# Mutating an antibody against a Lysinibacillus DUF4351 protein

The target is a DUF4351 domain-containing protein from Lysinibacillus sp. FSL H8-0500.

Target sequence: MTLAEILRNEGREEGRQEGRQEGEMQALSRMTIIQLTQKFGELPEKLKHRISQANIEALNQIVSNIFTFSDLDEVKGYLFQ

Starting antibody Fv, numbered sequentially along each chain: VH: EVQLVESGGGLIQPGGSLRLSCAASGLTSSFHQMSWVRQAPGKGLEWVSVIYPGGSTSYADSVKGRFTISRDNSKNTLYLQMNSLRAEDTAVYYCARDTMADDSWGQGTLVTVSS VL: DIQMTQSPSSLSASVGDRVTITCQASQDEVIIINWYQQKPGKAPKLLIYDIDELKTGVPSRFSGSGSGTDFTFTISSLQPEDIATYYCQQESRYALTFGQGTRLEIK

This is the structural model for those sequences.
């Protein structure tokens, strides 16, 4: 394997990892919005925006706890931790 | 309706310790975001500490290292352990529960730190 | 911690007046601004959440606005029962900081 082949492989792998991570975050955000929308109806635009910016841990906790939510107001605490 | 009742306040000497309790009733789900907020006599509101549903905590700089927030979900009770108390900690201490569009507050418990 | 500078510290106005209170955050990390009313001897209560959302049951004469580091609370027509101290509060990932408060008096 030549040095050029090694460098090309590293560049391709970095690009795939970054794209995969971003795609996973975007998919989880969409799924979170879909699940909340199915349970509570159309979400306020501010809330959708905040969900789109949430980290993966916050999104996973929202999805994991969605059955316990009595209303949409309970989502806030999970978004900030 | 969620109701919060603080207890454990009292008179204590500087350097002493107290533990405040906040008993919650009327909860239809888990505890959610809970906080302690204090108000010195004649002064404004000062946030003290918060605990989030996932267990993460945060503290105001003025109390870091001296105060600890915790909760017991089985008893629906929030706690504030206060160590190394100073005169500047004298205040009414409120517990508060926050959701996105609503709030619940206790009546407050007075802590007086004086010789 | 983010500091919230609230002004004015006290304000006197007549019934029917438009009242404006401002808060300025020390950093542009503020995500949520809430406004609380506190009457003497009582716990605070929420009026405005998330910058400009009116809490259910709060009279429509109360409103909030702002962006970035500058936020405004308005009472469009002051009523006698609005005598209170008003606080802004910011929420961020790490803190729930209050402004120092504005004492509102009628006269």
């Amino acid at each position: 394997m030549t040095l050029a082949e090694i460098l090309r492989n590293e560049g391709r792998e970095e690009g795939r990892q970054e794209g995969r991570q971003e795609g996973e975050m975007q998919a989880l955000s969409r799924m979170t919005i879909i699940q909340l929308t199915q349970k509570f109806g159309e979400l306020p635009e501010k809330l959708k925006h905040r969900i789109s910016q949430a980290n993966i841990e916050a999104l996973n906790q929202i999805v994991s706890n969605i059955f316990t939510f009595s209303d949409l107001d309970e989502v806030k605490g999970y978004l900030f931790q | 309706e969620v109701q919060l009742v603080e207890s454990g306040g009292g008179l204590i000497q500087p350097g002493g310790s107290l533990r405040l309790s906040c008993a919650a009733s009327g909860l239809t789900s888990s505890f959610h975001q809970m906080s302690w907020v204090r108000q010195a006599p004649g002064k404004g509101l000062e946030w003290v500490s918060v605990i989030y549903p996932g267990g993460s905590t945060s503290y105001a700089d003025s109390v870091k290292g001296r105060f600890t927030i915790s909760r017991d979900n089985s008893k629906n009770t929030l706690y504030l352990q206060m160590n190394s108390l100073r005169a500047e900690d004298t205040a009414v201490y409120y517990c508060a529960r926050d959701t996105m569009a609503d709030d619940s507050w206790g009546q407050g418990t007075l802590v007086t730190v004086s010789s | 911690d983010i500091q919230m500078t609230q002004s004015p510290s006290s304000l006197s106005a007549s019934v029917g007046d438009r009242v404006t209170i401002t808060c300025q955050a020390s950093q542009d990390e503020v995500i949520i601004i809430n406004w609380y009313q506190q009457k003497p001897g009582k716990a605070p209560k929420l009026l405005i959440y998330d910058i400009d959302e009116l809490k259910t049951g709060v009279p429509s004469r109360f409103s909030g606005s702002g962006s970035g580091t500058d936020f405004t609370f308005t009472i469009s027509s002051l009523q006698p029962e609005d005598i209170a101290t008003y606080y802004c509060q910011q929420e961020s990932r790490y803190a729930l900081t209050f402004g120092q408060g504005t004492r509102l008096e009628i006269k």

Every structure and every effect on binding here is a computed prediction, not a measurement.

## Step 1: Heavy-chain CDR-H1 and CDR-H2

Heavy-chain Tyr52 rests against the target's Phe80 and Gln81, and Pro53 against its Gly77 and Tyr78. Heavy-chain Thr28 and Gly55 only graze target Ser70 and Gln81, respectively. Would heavy-chain T28S+Y52M+P53V+G55R make predicted binding worse or better?

Far worse, and the starting design remains the parent. No reliable pose emerges. Losing both rings may dismantle a packing surface, but we cannot single out one mutation.

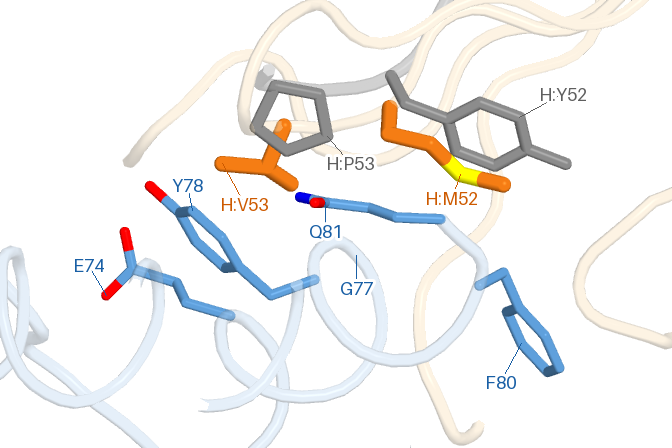
Heavy-chain P53V and Y52M near target Gly77, Tyr78, Phe80 and Gln81, with old side chains gray, new ones orange and target residues blue. In every panel, a dashed line is a polar contact in that particular model; the description keeps to bonds found in a majority of the models.

## Step 2: Heavy-chain 99 and light-chain 31

Heavy-chain Thr99, in CDR-H3, lies against target Asp73 and makes a backbone hydrogen bond to Lys76. Light-chain Ile31, in CDR-L1, makes one to target Arg50 and leans on Phe80. Which way does predicted binding move with heavy-chain T99G plus light-chain I31L?

Upward, so this becomes the parent. Leu31 does what isoleucine did, and Gly99 keeps the Lys76 bond. Heavy-chain Asp98 gains its own backbone bond to that lysine, while heavy-chain Met100 stops packing on Asp73. Perhaps glycine lets the loop settle differently, though either mutation could contribute.

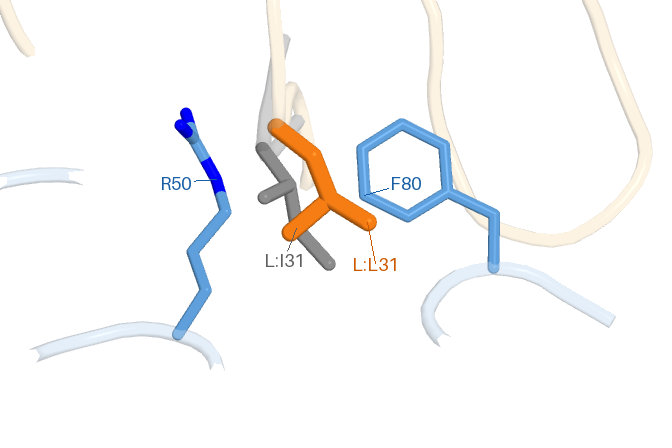
Light-chain I31L beside target Arg50 and Phe80.

## Step 3: Heavy-chain 31, 32 and 102, light-chain 96

In the heavy chain, Phe31 brushes target Tyr78, His32 hydrogen-bonds to Glu74, and Asp102 makes a backbone bond to Asp73. Light-chain Leu96 has no lasting contact. Which should bind more strongly, the parent or heavy-chain F31R+H32N+D102N plus light-chain L96F?

The variant is predicted stronger, and we carry it forward. Arg31 forms a salt bridge with target Glu74 and hydrogen-bonds to Ser70 and the Thr68 backbone. Asn102 adds a hydrogen bond to Asp73. Asn32 now only skims Glu74, and Phe96 stays out of contact. Adding a positive charge and removing a negative one plausibly suits this acidic patch.

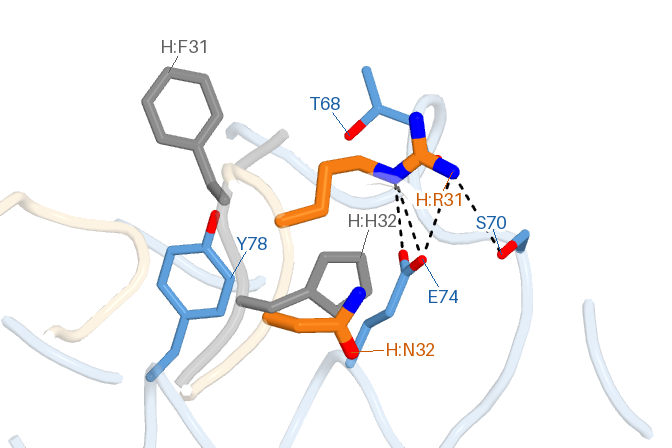
Heavy-chain F31R and H32N with target Thr68, Ser70, Glu74 and Tyr78.

## Step 4: Across the heavy-chain loops

Heavy-chain Arg31 holds target Glu74, Gly54 grazes Gln81, Gly99 bonds to Lys76, and Asn102 to Asp73. Would ordering heavy-chain R31G+G54K+G99D+N102H be expected to give us a better binder?

No, a much worse one, so the parent stays. The antibody adopts a different pose, with Lys54 against target Met25 and Gln53, Asp99 on Phe80, and Gly31 and His102 hardly engaged. Losing the grip on the acidic patch probably outweighs these new contacts.

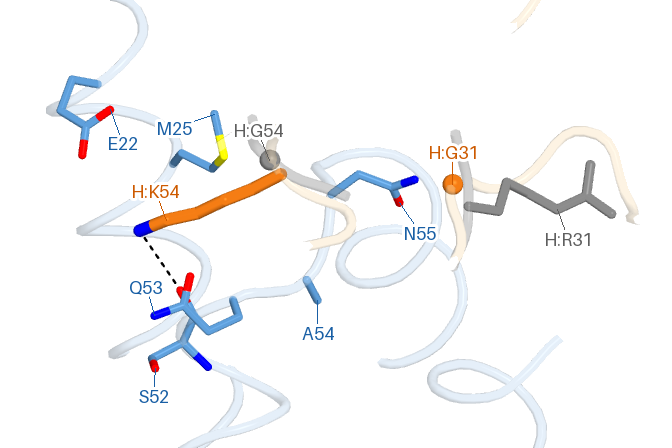
Heavy-chain G54K and R31G near target Met25, Ser52, Gln53 and Asn55, with the old binder laid onto the new pose.

## Step 5: Light-chain 31 and 53

Light-chain Leu31 touches target Arg50 and Phe80, while Glu53, in CDR-L2, forms a salt bridge with Lys46. What is the predicted verdict on light-chain L31D+E53D: tighter, looser or the same?

About the same, and we keep the parent. Asp31 preserves the backbone bond and the packing, and Asp53 preserves the salt bridge. A backbone bond needs no particular side chain, which may explain the tolerance at position 31.

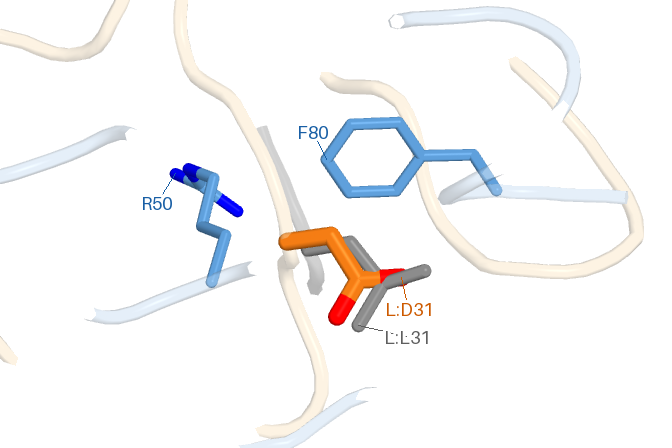
Light-chain L31D beside target Arg50 and Phe80.

## Step 6: Heavy-chain 33 and 102

Heavy-chain Gln33 lies against target Lys76, and Asn102 hydrogen-bonds to Asp73. Hypothetically, would heavy-chain Q33Y+N102S weaken or strengthen binding?

It is predicted to weaken it greatly, leaving the parent in place. The variant has no dependable pose. Tyrosine may be too bulky beside Lys76, or serine too short to reach Asp73.

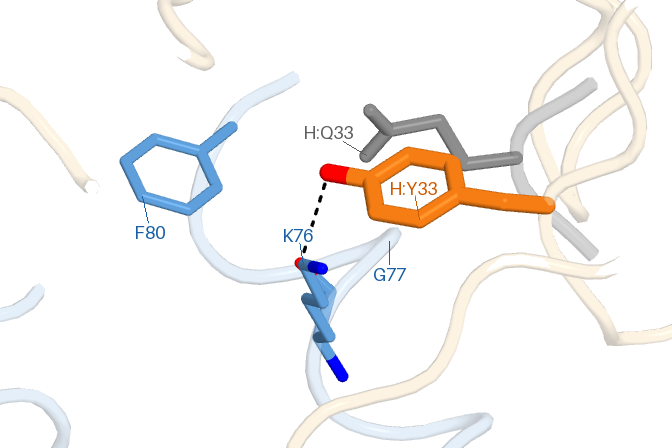
Heavy-chain Q33Y with target Lys76, Gly77 and Phe80.

## Step 7: Heavy-chain 31 and 53

Heavy-chain Arg31 spans target Thr68, Ser70 and Glu74, and Pro53 sits on Gly77 and Tyr78. In which direction does heavy-chain R31S+P53R move modelled binding?

Sharply downward, and the parent stands. The complex cannot be placed with confidence. Serine lacks arginine's reach and charge, and a long arginine may fit poorly where compact proline meets the target helix.

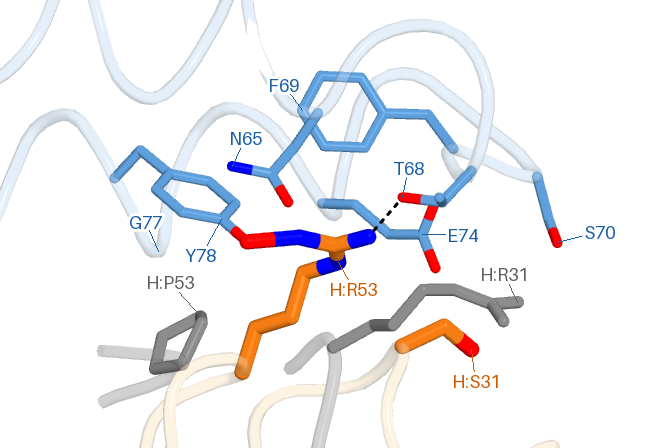
Heavy-chain P53R and R31S with target Thr68, Ser70, Glu74, Gly77 and Tyr78.

## Step 8: Heavy-chain 52 and light-chain 91

Heavy-chain Tyr52 now covers target Gly77 and Gln81. Light-chain Glu91, in CDR-L3, pairs with target Lys76. How does heavy-chain Y52L plus light-chain E91K rank against the parent?

The parent is predicted to bind far more strongly and is retained. No convincing pose is found. Lys91 would put like charges together where a salt bridge was, although the lost aromatic ring may also matter.

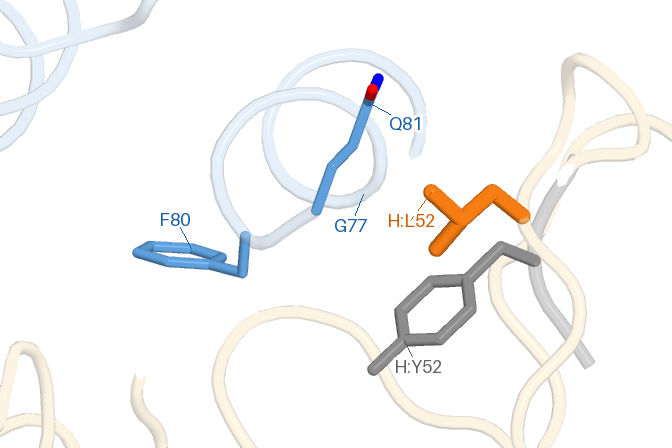
Heavy-chain Y52L with target Gly77, Phe80 and Gln81.

## Step 9: Heavy-chain 31 and 99, light-chain 52 and 91

Heavy-chain Arg31 pairs with target Glu74, and Gly99 bonds to Lys76. Light-chain Asp52 and Glu91 form salt bridges with target Lys46 and Lys76, respectively. Should we expect a better binder from heavy-chain R31Q+G99P plus light-chain D52E+E91I?

No, a far weaker one, and we set it aside. Its pose is uncertain. Gln31 and Ile91 cannot form salt bridges, and proline could distort CDR-H3, so there are several possible causes.

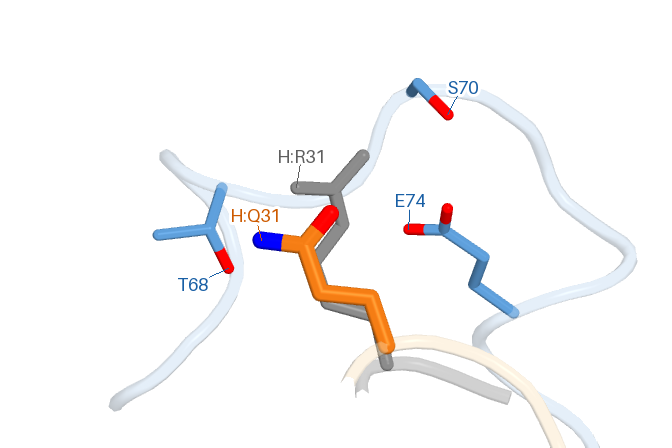
Heavy-chain R31Q with target Thr68, Ser70 and Glu74, the variant laid onto the parent's pose.

## Step 10: Heavy-chain 99 and 101

Heavy-chain Gly99 and Ala101 make backbone hydrogen bonds to target Lys76 and Asp73, respectively. Is heavy-chain G99K+A101S computed to bind tighter, looser or the same?

Looser, so the parent remains. Lys99 gains a salt bridge to target Asp71, and Ser101 an extra bond to Asp73. But position 99 loses its Lys76 bond, and heavy-chain Arg31 and Gln33 lose packing. Attractive new contacts may not repay the disturbance to their neighbors.

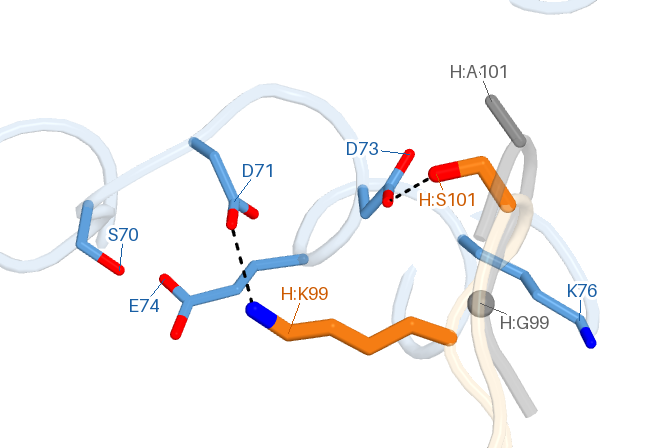
Heavy-chain G99K and A101S with target Asp71, Asp73 and Lys76.

## Step 11: Heavy-chain 54 and 100

Heavy-chain Gly54 scarcely reaches target Gln81. Heavy-chain Met100 nestles against target Leu47, Leu72 and Lys76, with a backbone bond to Asp73. Would heavy-chain G54T+M100V make predicted binding worse or better?

Better, giving us a new parent. Thr54 packs against Tyr78 and hydrogen-bonds to Gln81. Val100 gives up the leucines and the backbone bond to rest on Asp73 and Lys76, while light-chain Asp50 gains a salt bridge to target Lys46. Threonine seems to fill unused space, though valine may share the credit.

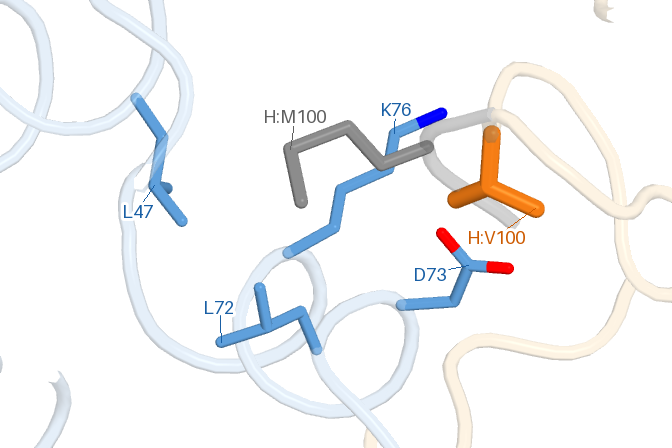
Heavy-chain M100V with target Leu47, Leu72, Asp73 and Lys76.

## Step 12: Heavy-chain 31, 53 and 100, light-chain 50

In the heavy chain, Arg31 holds target Thr68, Ser70 and Glu74, Pro53 meets Gly77 and Tyr78, and Val100 meets Asp73 and Lys76. Light-chain Asp50 bridges target Lys46 and Arg50. Where does predicted binding go with heavy-chain R31K+P53R+V100I plus light-chain D50I?

Steeply down, and the parent is unchanged. Ile100 packs more widely, but Ile50 forfeits the salt bridges, Lys31 loses the Glu74 bridge and Ser70 bond, and Arg53 leaves Gly77. Extra hydrophobic contact apparently cannot make up for these losses.

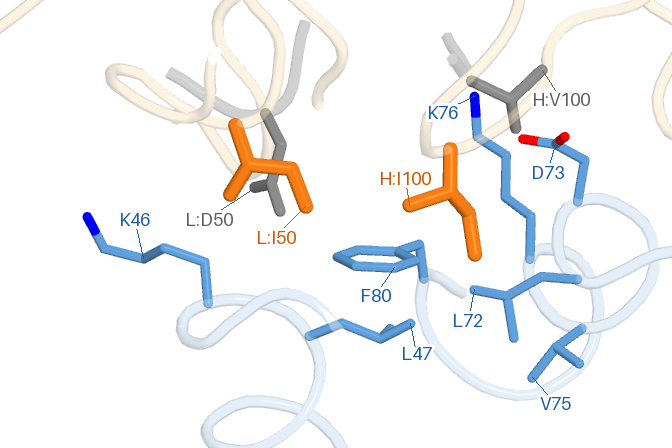
Heavy-chain V100I and light-chain D50I with target Lys46, Leu47, Asp73, Val75, Lys76 and Phe80.

## Step 13: CDR-H2 and light-chain 32

Heavy-chain Tyr52, Pro53 and Thr54 together cover target Gly77, Tyr78 and Gln81. Light-chain Ile32 rests on target Phe80. Which should bind more strongly, the parent or heavy-chain Y52D+P53V+T54S plus light-chain I32T?

The parent, by a wide predicted margin, so we keep it. The pose shifts: Val53 still meets Gly77 and Tyr78, but Asp52 moves to Phe80, and Ser54 and Thr32 make only glancing contact. The smaller, more polar side chains probably cover this surface poorly.

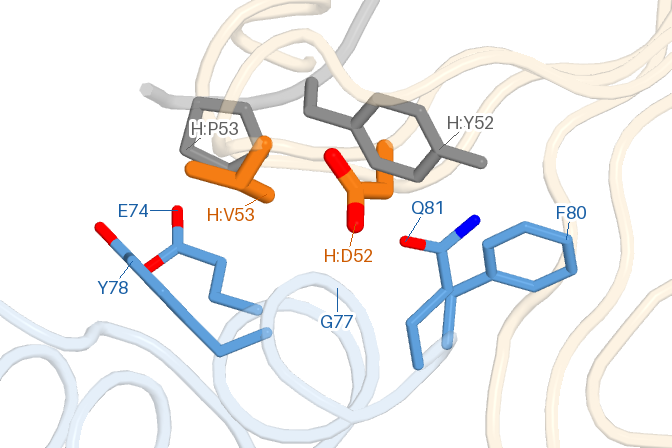
Heavy-chain P53V and Y52D with target Gly77, Tyr78, Phe80 and Gln81.

## Step 14: Heavy-chain 52 and 101

Heavy-chain Tyr52 lies on target Gly77 and Gln81, and Ala101 makes a backbone bond to Asp73. Would ordering heavy-chain Y52F+A101T be expected to get us a better binder?

No, a roughly equivalent one, and the parent stays. Phe52 still covers Gly77, suggesting that the ring matters more than the hydroxyl. Thr101 keeps the backbone bond. Heavy-chain Asn102 loses its bonds to Asp73, so those may be dispensable.

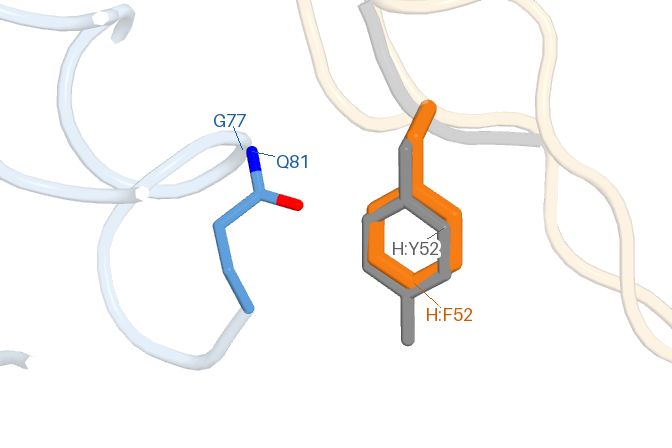
Heavy-chain Y52F with target Gly77 and Gln81.

## Step 15: Heavy-chain 52 and light-chain 32

Again heavy-chain Tyr52 starts on target Gly77 and Gln81, and light-chain Ile32 on Phe80. What is the predicted verdict on heavy-chain Y52F plus light-chain I32R?

Looser, so the variant is dropped. Phe52 keeps its packing. Arg32 still touches Phe80 but brings positive charge close to target Lys76, and light-chain Asp50 loses its bridge to Lys46. Since Y52F was tolerated in step 14, arginine is the likelier cause.

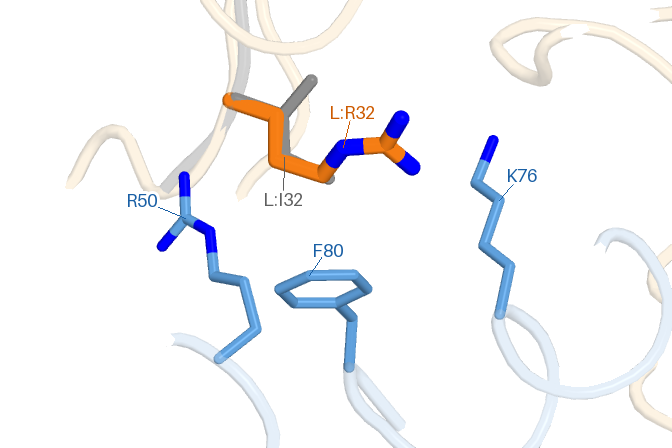
Light-chain I32R with target Arg50, Lys76 and Phe80.

## Step 16: CDR-H3 and light-chain 53

Heavy-chain Gly99 bonds to target Lys76, and Ala101 and Asn102 to Asp73. Light-chain Glu53 leans on target Lys46. Hypothetically, would heavy-chain G99D+A101S+N102Y plus light-chain E53Q hurt or help binding?

It is predicted to hurt badly, and the parent holds. No trustworthy pose appears. Asp99 may be repelled by target Asp71 and Asp73, and Tyr102 may crowd the loop, but neither is tested alone.

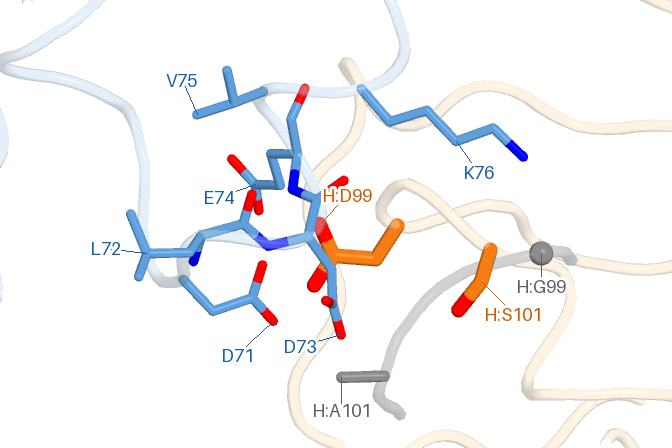
Heavy-chain G99D and A101S with target Asp71, Asp73, Glu74 and Lys76, the variant laid onto the parent's pose.

## What does this target want from a binder?

The best design comes from step 11 and carries heavy-chain F31R+H32N+G54T+T99G+M100V+D102N plus light-chain I31L+L96F. It is predicted to bind far better than the starting antibody, with a confidently modelled interface.

Final sequence: VH: EVQLVESGGGLIQPGGSLRLSCAASGLTSSRNQMSWVRQAPGKGLEWVSVIYPTGSTSYADSVKGRFTISRDNSKNTLYLQMNSLRAEDTAVYYCARDGVANDSWGQGTLVTVSS VL: DIQMTQSPSSLSASVGDRVTITCQASQDEVLIINWYQQKPGKAPKLLIYDIDELKTGVPSRFSGSGSGTDFTFTISSLQPEDIATYYCQQESRYAFTFGQGTRLEIK

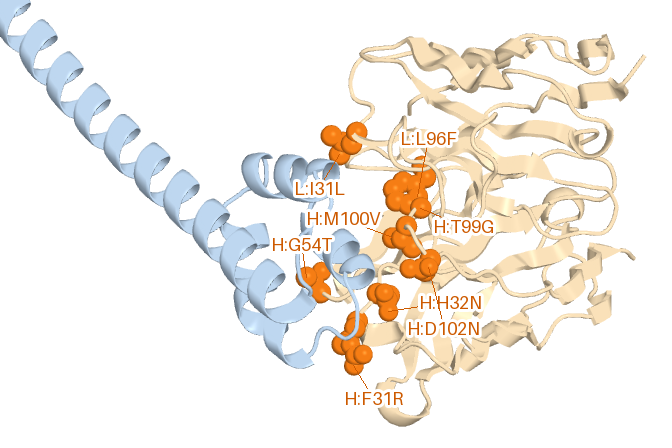
The final complex, with the target pale blue, the binder pale orange and side chains that differ from the start as orange spheres.

The predictions favor matching charge patch by patch. The target's acidic Asp71, Asp73 and Glu74 take heavy-chain Arg97 and Arg31. Its basic Lys46, Arg50 and Lys76 take light-chain Asp50, Asp52 and Glu91.

They also favor close packing on target Gly77, Tyr78, Phe80 and Gln81: an aromatic ring at heavy-chain 52, proline at 53, threonine at 54, and isoleucine at light-chain 32. Heavy-chain CDR-H3 meets target Asp73 and Lys76 largely through backbone bonds, and fares best with Gly99, Val100 and Asn102. Light-chain 31 and 53 and heavy-chain 101 allow some variation.

The predictions argue against positive charge beside target Lys76, removing the light-chain salt bridges, and replacing heavy-chain Arg31, Pro53 or Gly99. Because every mutation came with others, these preferences remain inferences from combinations.